Editing an antibody against a bacterial DUF35 protein

The surface this antibody covers is a patch of short strands and loops on a bacterial DUF35 domain-containing protein. It offers prolines and leucines to pack against, threonines and backbone groups for hydrogen bonds, and an acidic loop. The binder is an antibody Fv, made of the variable domains of a heavy chain (HC) and a light chain (LC).

Target sequence: MIPHRLQLDYNLAPGWLQPWVEALEAGSALARTCAACGKVSFVPLRTCTCGCAEGTWTPLPGTATLERRTEGADGSFALVTFDGADTSTVVRLESFPEEMNRGTIAAAKDGLPALVLRPLTQENTP

Starting design: VH: QVQLVQSGAEVKKPGASVKVSCKASGYTFTDYIMHWVRQAPGQGLEWVGWINPYGGQAFYAQKFRGRVTMTRDTSISTAYMELSRLRSDDTAVYYCARTLSFTPRSYTALDPWGRGTLVTVSS VL: QAVLTQPPSVSGAPGQRVTISCTGSSSNTGAGQKVHWYQQLPGTAPKLLIYENNKRPSGVPDRFSGSKSGTSASLAITGLQAEDEADYYCQSQGNYDTGNVFGGGTQLTVL

Backbone model:
């Protein structure tokens, strides 16, 4: 009997989620709107809770409201509802003051496609 | 009462850039999405994009990506649209228009509209 | 690309009823999508007339109404008046590929 370990490294293509991954990399919130009932899911659902698998990609404003904050081993997280979505999701928080409950989607600083929320800044943008 | 006051008419040469402003009053500027829509002479309405003034995020129609930039200055409640590398077919009236309500589900309906800014591109 | 099709023109006599259609695909006028309507009087900015298929903002007379069935939306104007002579545009919320979409517009002539 010869024990051995097989380790495979490979890239997984996002498939139908490709638009959502590209939006995350650009710091944008891209939702799915159900063709049957109009429910807007973020994160996107391939199949709506009504059972329909058809839908369209819908850009959201990118702002969200925090429902609940928590600390994890890798940082701060929150359950949020994005403006325009019918669903809630978990996001990573960056630089949130304790009293703040609103933020905006941003690209992750570590370069990975991650769902990140930052507080509103007072800076004007060019 | 809600108002959107746009900057005055512009005349530009091909290859130049234009920056149109839209000053908002009568509401909380950062609570509503601002859209930009253009209308070439004798033509229909063409959507250019939107900006969320809260965070400064913008989303542009594919036709304009790479040439348009939308910004805002929250201290003076003003949104901006800059279009670069102008061509003669960019001649149009450019409107700013606010989403109807605070919640984004109705943000695709637009009310009120600015009066428009005529941008003329000619050599 | 996504297209919202409107008739280029419609006409009616004063007091009559006219309808303006707006037809798209499942991605822009399907069951989960809302349609909005704008009136543009000559030389002026568009004005919101109907939102979310059939809702009227304050100040819009009840002789204007909207409906949607399948991928087709309709604006109806009853009791037609001379001042209704304008261009009418439908709009749908688009998707990532198309953005927001306006119909080509319909010129209403009051005879």
């Amino acid at each position: 009997m010869i024990p051995h370990r097989l380790q495979l490294d490979y890239n997984l293509a996002p498939g139908w989620l490709q638009p959502w991954v590209e939006a995350l990399e650009a710091g944008s919130a891209l939702a799915r709107t159900c063709a049957a009932c109009g429910k807007v899911s973020f994160v996107p659902l391939r199949t709506c809770t009504c059972g329909c698998a058809e839908g369209t990609w819908t850009p959201l404003p990118g702002t969200a409201t925090l429902e609940r904050r928590t600390e994890g081993a890798d940082g701060s997280f929150a359950l949020v509802t994005f403006d325009g979505a019918d669903t809630s999701t978990v996001v990573r928080l960056e630089s949130f003051p304790e009293e703040m409950n609103r933020g905006t989607i941003a690209a992750a600083k570590d370069g990975l496609p991650a769902l990140v929320l930052r507080p509103l800044t007072q800076e004007n943008t060019p | 009462q809600v108002q959107l006051v746009q900057s005055g008419a512009e005349v530009k040469k091909p290859g130049a850039s234009v920056k149109v402003s839209c000053k908002a009053s009568g509401y909380t500027f950062t609570d509503y999405i601002m859209h930009w829509v253009r209308q070439a002479p004798g033509q229909g309405l063409e959507w250019v994009g939107w900006i969320n003034p809260y965070g400064g995020q913008a989303f542009y129609a594919q036709k304009f990506r790479g040439r348009v930039t939308m910004t805002r200055d929250t201290s003076i409640s003003t949104a901006y649209m800059e279009l670069s590398r102008l061509r003669s077919d960019d001649t149009a009236v450019y409107y700013c228009a606010r989403t109807l309500s605070f919640t984004p589900r109705s943000y695709t309906a637009l009310d009120p509209w600015g009066r428009g800014t005529l941008v003329t591109v000619s050599s | 690309q996504a297209v919202l099709t409107q008739p280029p023109s419609v006409s009616g006599a004063p007091g009559q009823r006219v309808t303006i259609s707006c037809t798209g695909s499942s991605s822009n006028t399907g069951a989960g999508q809302k349609v909005h309507w704008y009136q543009q009087l000559p030389g002026t900015a568009p004005k919101l007339l109907i939102y979310e298929n059939n809702k009227r903002p304050s100040g819009v007379p009840d002789r204007f109404s909207g409906s949607k069935s399948g991928t087709s939306a309709s604006l109806a104007i009853t009791g037609l008046q001379a001042e209704d002579e304008a261009d009418y545009y439908c709009q749908s919320q688009g998707n990532y590929d198309t953005g927001n979409v306006f119909g080509g517009g319909t010129q209403l002539t009051v005879l």

Numbering runs sequentially along each chain and follows no antibody scheme. At the start, HC I33, W50 and F59 gather around the target's P59, L60 and P61, while the third HC binding loop meets the acidic loop at target D83 to D86. The backbone of LC A31 and G32 hydrogen-bonds to that of target A35.

All structures and binding outcomes here are computed, and only experiments could confirm them. Each round edits the baseline, meaning the best design so far, and is compared with it.

Round 1. What happens with HC Q57→F and HC R105→K? The glutamine hydrogen-bonds to target T104, and the arginine forms a salt bridge with target D86. Prediction: The variant ranks lower, and the baseline stays. No reliable bound structure emerges. Phenylalanine cannot make the glutamine's hydrogen bond, while lysine keeps the positive charge, but this pair alone cannot assign the loss.

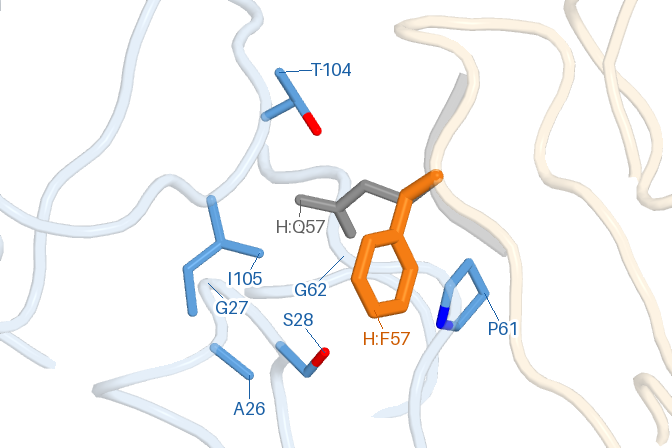
HC Q57→F, laid onto the earlier design's pose near target P61 and T104, with the old side chain gray, the new one orange and target residues blue. Here and below, any dashes link polar atoms that lie close in one sampled model; a bond that most other predictions lack is treated as absent in the text.

Round 2. How do HC G55→W and LC Q93→Y fare together? The glycine just brushes target T104 and L120, and the glutamine rests against target T58. Prediction: Predicted affinity falls, so neither edit is kept. The antibody cannot be placed with confidence. Both edits add bulky rings, which makes crowding at either site a plausible cause.

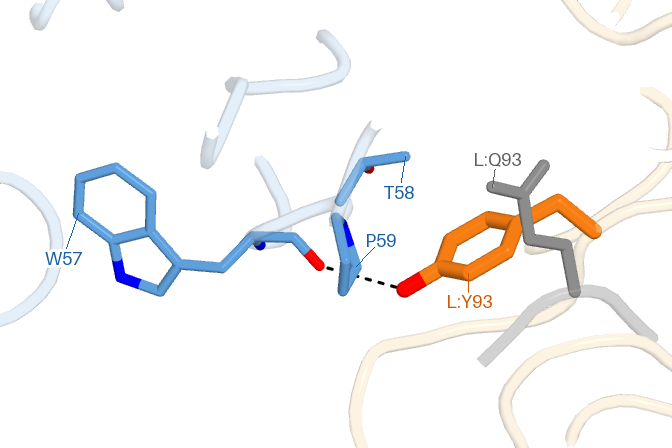
LC Q93→Y beside target W57, T58 and P59.

Round 3. What follows from LC S27→N and LC Y96→M? The serine touches target T56, and the tyrosine lies against target L30. Prediction: This pair ranks below the baseline and is set aside. Its binding geometry is uncertain. A flexible methionine may cover the leucine less well than a flat ring, though the asparagine could also be responsible.

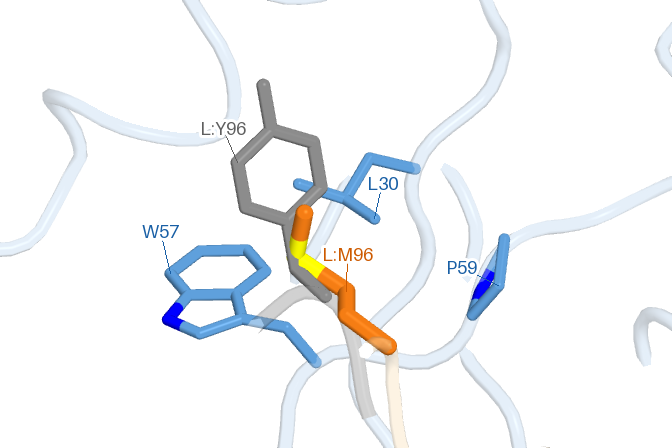
LC Y96→M near target L30, W57 and P59.

Round 4. What about HC Q57→L with LC G32→L? The glutamine bonds to target T104, and the glycine makes a backbone hydrogen bond with target A35. Prediction: The design ranks lower, leaving the starting baseline in place. There is no trustworthy structure to inspect. One leucine removes a polar side chain, and the other may restrict a backbone shape that glycine allows. Either could matter.

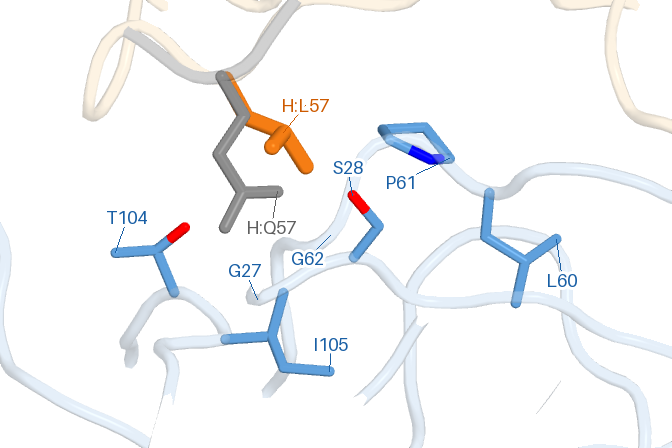
HC Q57→L, overlaid on the earlier design's pose, with target P61, G62 and T104.

Round 5. What does HC P104→R do? The proline sits against target D83 and G84 in the acidic loop. Prediction: Predicted affinity rises sharply, and this variant becomes the baseline. The arginine only grazes target T81, D83 and G84. Elsewhere, HC Y54 gains a hydrogen bond to the backbone of target R102 and contact with target T104, while HC Y107 meets target L60. Positive charge near an acidic loop, or a freer backbone, may help, but the arginine's own contacts do not explain so large a gain.

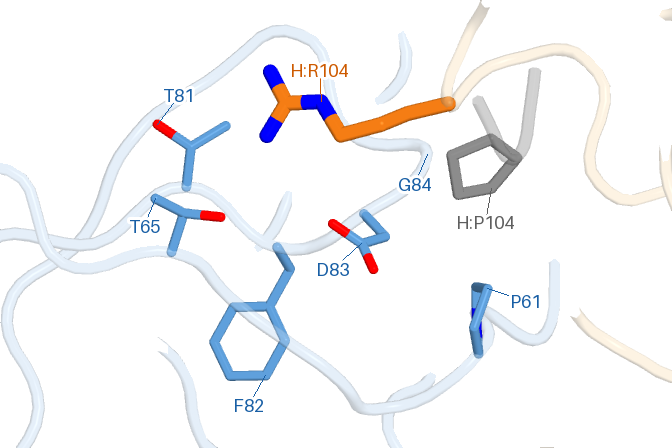
HC P104→R beside target T81, D83 and G84.

Round 6. How does the design respond to HC S106→P? The serine has no lasting contact with the target. Prediction: It ranks lower, and the baseline holds. The proline meets target P61, HC Y107 settles on target T58 and P59, and HC R105 bonds to the backbone of target G84. However, HC Y54 loses its bond to target R102 and its packing against target G103 and T104. The stiffer loop may shift the antibody at a cost that outweighs the new contacts.

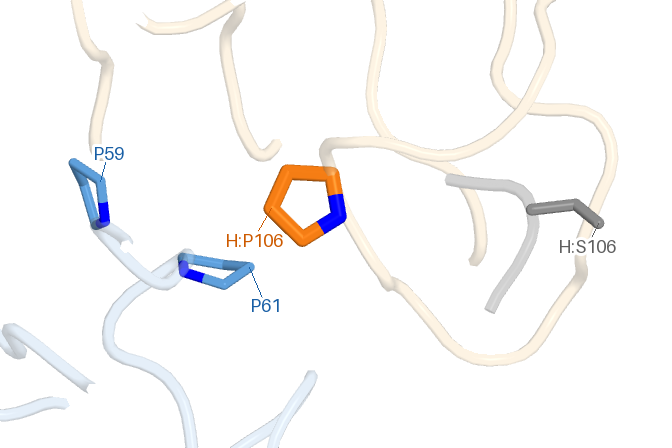
HC S106→P near target P59 and P61, with the old binder laid onto the new pose.

Round 7. What is the effect of HC Y54→S? The tyrosine spreads over target T63, R102, G103, T104 and L120, and hydrogen-bonds to the backbone of target R102. Prediction: Predicted affinity falls, so the tyrosine stays. Serine retains only the contact with target L120, and is probably too short to cover the patch that the ring spans in this baseline.

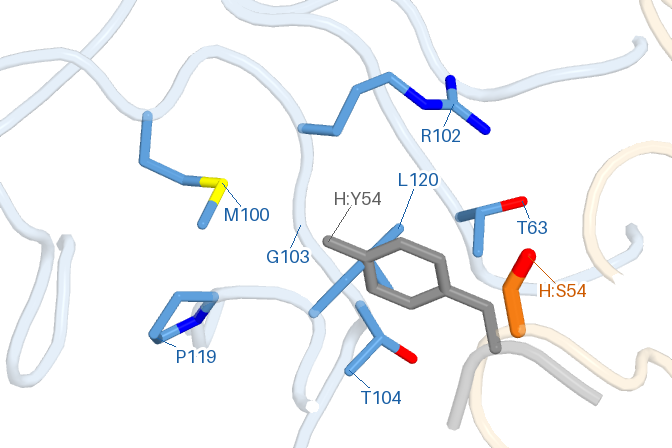
HC Y54→S among target T63, R102, G103, T104 and L120.

Round 8. What comes of pairing HC S106→P with LC G99→P? Neither original residue touches the target consistently. Prediction: The pair ranks higher, and both edits enter the baseline. HC P106 lies against target P61 and LC P99 against target P59. HC Y107 gains, and HC Y54 loses, the same contacts as in round 6, and LC G32 adds a backbone bond to target A36. Since HC S106→P alone ranks lower, the LC proline makes the difference here, perhaps by adding a rigid nonpolar surface. Its effect without the HC proline is untested.

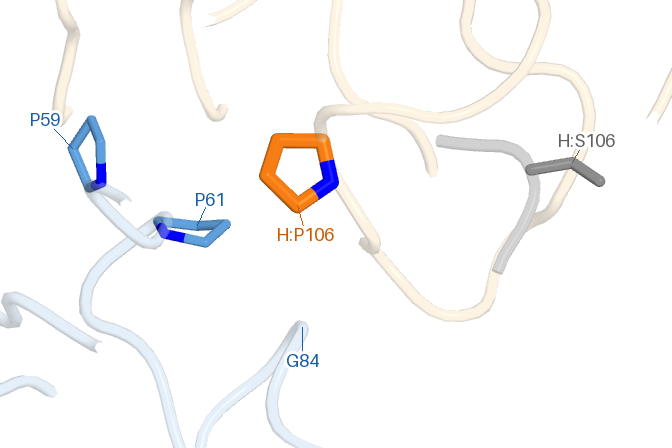
HC S106→P with target P59, P61 and G84, the old binder superimposed on the new pose.

Round 9. Where do HC Y54→N and HC R104→P leave the design? The tyrosine now touches target R102 and L120. The arginine contacts target D83 but also lies near the positive charge of target R102. Prediction: The ranking is essentially unchanged, and the baseline is retained. Asparagine still reaches target L120, and proline still meets target D83. HC Q57 trades its bond to target T104 for one to the backbone of target G27. Relief of charge repulsion might offset lost packing, though the two edits cannot be separated.

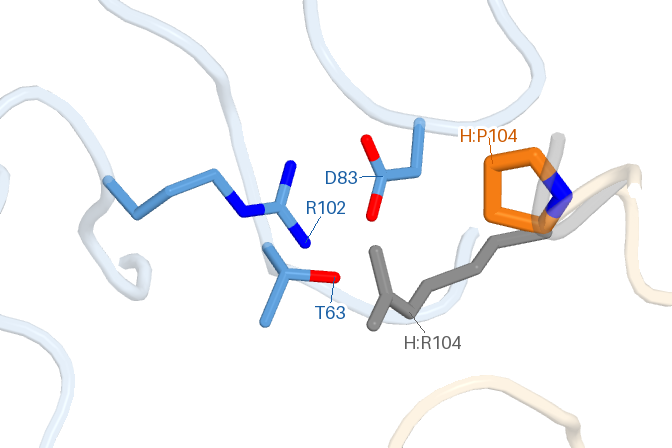
HC R104→P near target T63, D83 and R102.

Round 10. How does HC Q57→R compare? The glutamine's amide hydrogen-bonds to target T104. Prediction: Predicted affinity falls steeply, and the edit is dropped. The complex is too uncertain for its contacts to be read. Arginine can donate hydrogen bonds, but it is longer and charged. Together with rounds 1 and 4, this suggests a site suited to a neutral polar side chain of glutamine's size.

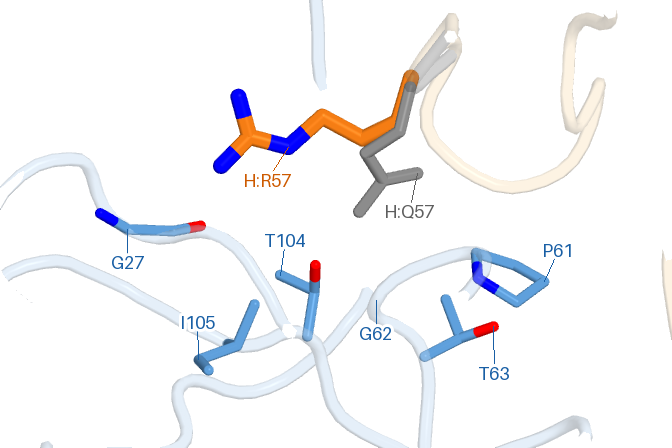
HC Q57→R, placed on the earlier design's pose, near target G27, P61 and T104.

Round 11. What changes with HC R104→Y? The arginine lies against target D83, close to target R102. Prediction: The variant ranks lower, so arginine remains. The new residue makes a backbone-to-backbone hydrogen bond with target G84, but the packing against target D83 is gone. Arginine and proline both provide that packing, so fit may explain the result better than charge alone.

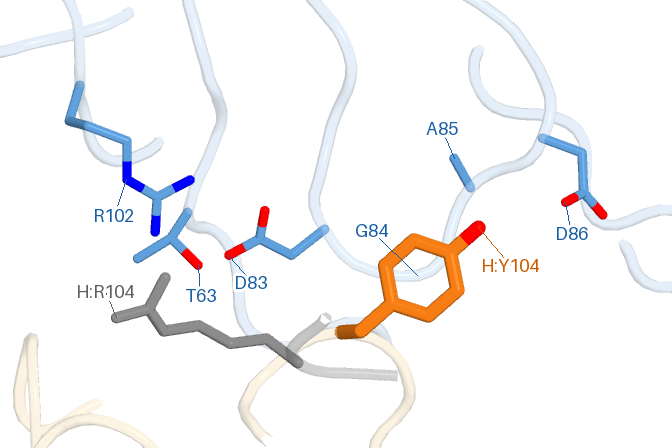
HC R104→Y beside target D83, G84 and R102.

Round 12. What does HC N52→Y bring? The asparagine touches target P61 and hydrogen-bonds to target T63. Prediction: Predicted affinity rises, and the tyrosine joins the baseline. It covers target P61 and T63 and hydrogen-bonds to target R102. HC Y54 shifts from target R102 to Q122, HC Q57 gains contact with target P61 as HC I33 loses it, and the framework residue HC R72 bonds to target T125. Tyrosine probably suits this spot by combining a broad ring with a longer polar reach.

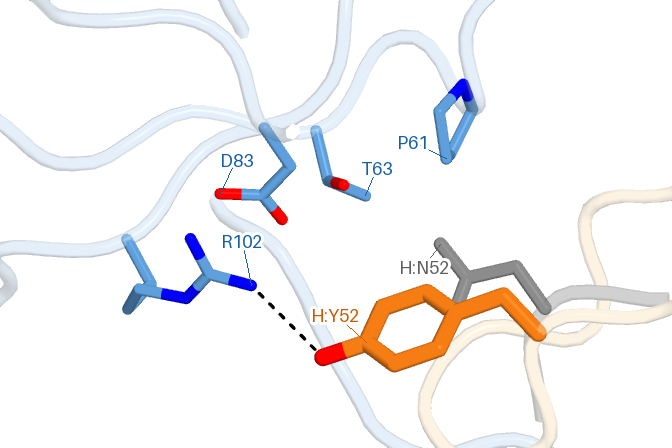
HC N52→Y among target P61, T63, D83 and R102.

Round 13. How do HC Y107→S and LC S27→N play out? The tyrosine rests on target T58 and P59 and bonds to the latter's backbone, while the serine skims target T56. Prediction: The design ranks far lower, and neither edit carries forward. Neither new residue holds a steady contact. HC R72 and T74 lose bonds to target T125 and Q122 respectively, and HC R104 loses its packing against target R102. HC R105 picks up target V40, and LC Q93 target T33. Removing the well-engaged ring is the likelier cause, but the LC edit also appears in round 3 and cannot be excluded.

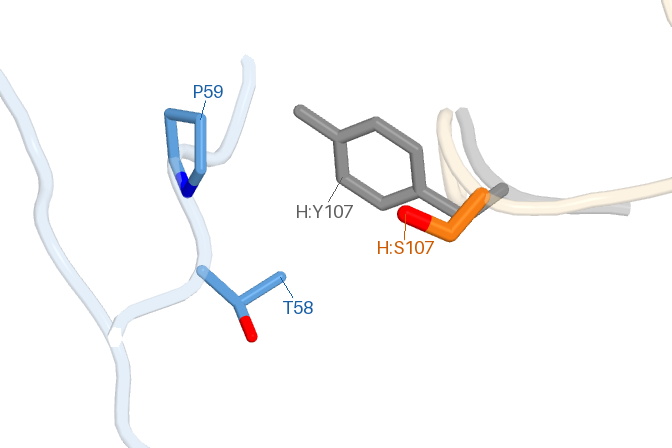
HC Y107→S next to target T58 and P59.

Round 14. What happens with HC R105→K alone? The arginine touches target G84, bonds to its backbone and forms a salt bridge with target D86. Prediction: Predicted affinity holds about level, and the baseline keeps arginine. Lysine preserves the packing and salt bridge, although the backbone bond goes, as does the bond from HC R72 to target T125. Positive charge seems to be the main requirement. That points toward HC Q57→F as the cause in round 1, albeit on a different baseline.

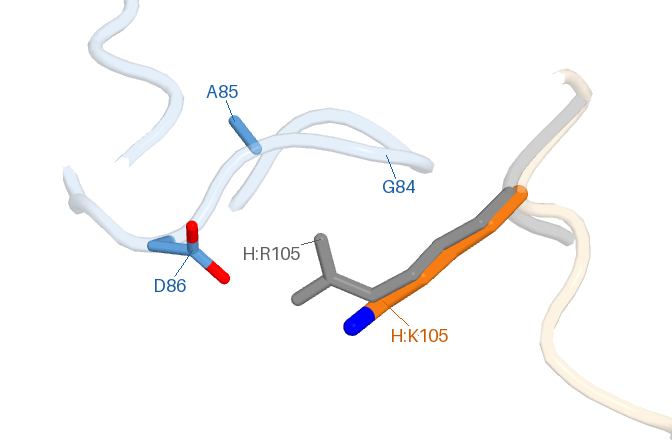
HC R105→K alongside target G84, A85 and D86.

The best design overall comes from round 12. It carries HC N52→Y, HC P104→R, HC S106→P and LC G99→P, ranks far higher than the start, and has a confidently predicted interface.

Final design: VH: QVQLVQSGAEVKKPGASVKVSCKASGYTFTDYIMHWVRQAPGQGLEWVGWIYPYGGQAFYAQKFRGRVTMTRDTSISTAYMELSRLRSDDTAVYYCARTLSFTRRPYTALDPWGRGTLVTVSS VL: QAVLTQPPSVSGAPGQRVTISCTGSSSNTGAGQKVHWYQQLPGTAPKLLIYENNKRPSGVPDRFSGSKSGTSASLAITGLQAEDEADYYCQSQGNYDTPNVFGGGTQLTVL

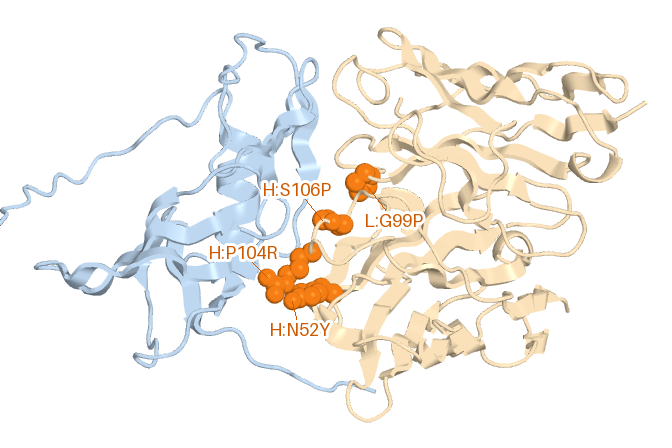
The whole final complex, with the target pale blue, the binder pale orange and the side chains that differ from the start as orange spheres.

So what does this target want from a binder? The predictions favor rings around its stretch from T58 to P61: aromatic side chains at HC 50, 52, 59 and 107, and prolines at HC 106 and LC 99 together. They favor glutamine at HC 57 facing target T104. At the acidic loop, either arginine or lysine serves at HC 105 opposite target D86. Arginine is the best-supported choice at HC 104, where it ends up in a salt bridge with target D83, although its advantage over proline may depend on its neighbors.

Around that center, the final model has backbone bonds from LC A31 and G32 to the target's A35 and A36 loop, LC Y96 against target L30, and hydrogen bonds from LC Q93 to target T33 and T58. HC Y54, R72 and T74 engage the target's tail from L120 to T125.

The predictions argue against arginine at HC 57, serine at HC 54, tyrosine at HC 104, and proline at HC 106 without its LC partner. Paired edits also cast doubt on hydrophobic residues at HC 57, added bulk at HC 55 or LC 27, 32 and 93, and removal of the rings at HC 107 and LC 96.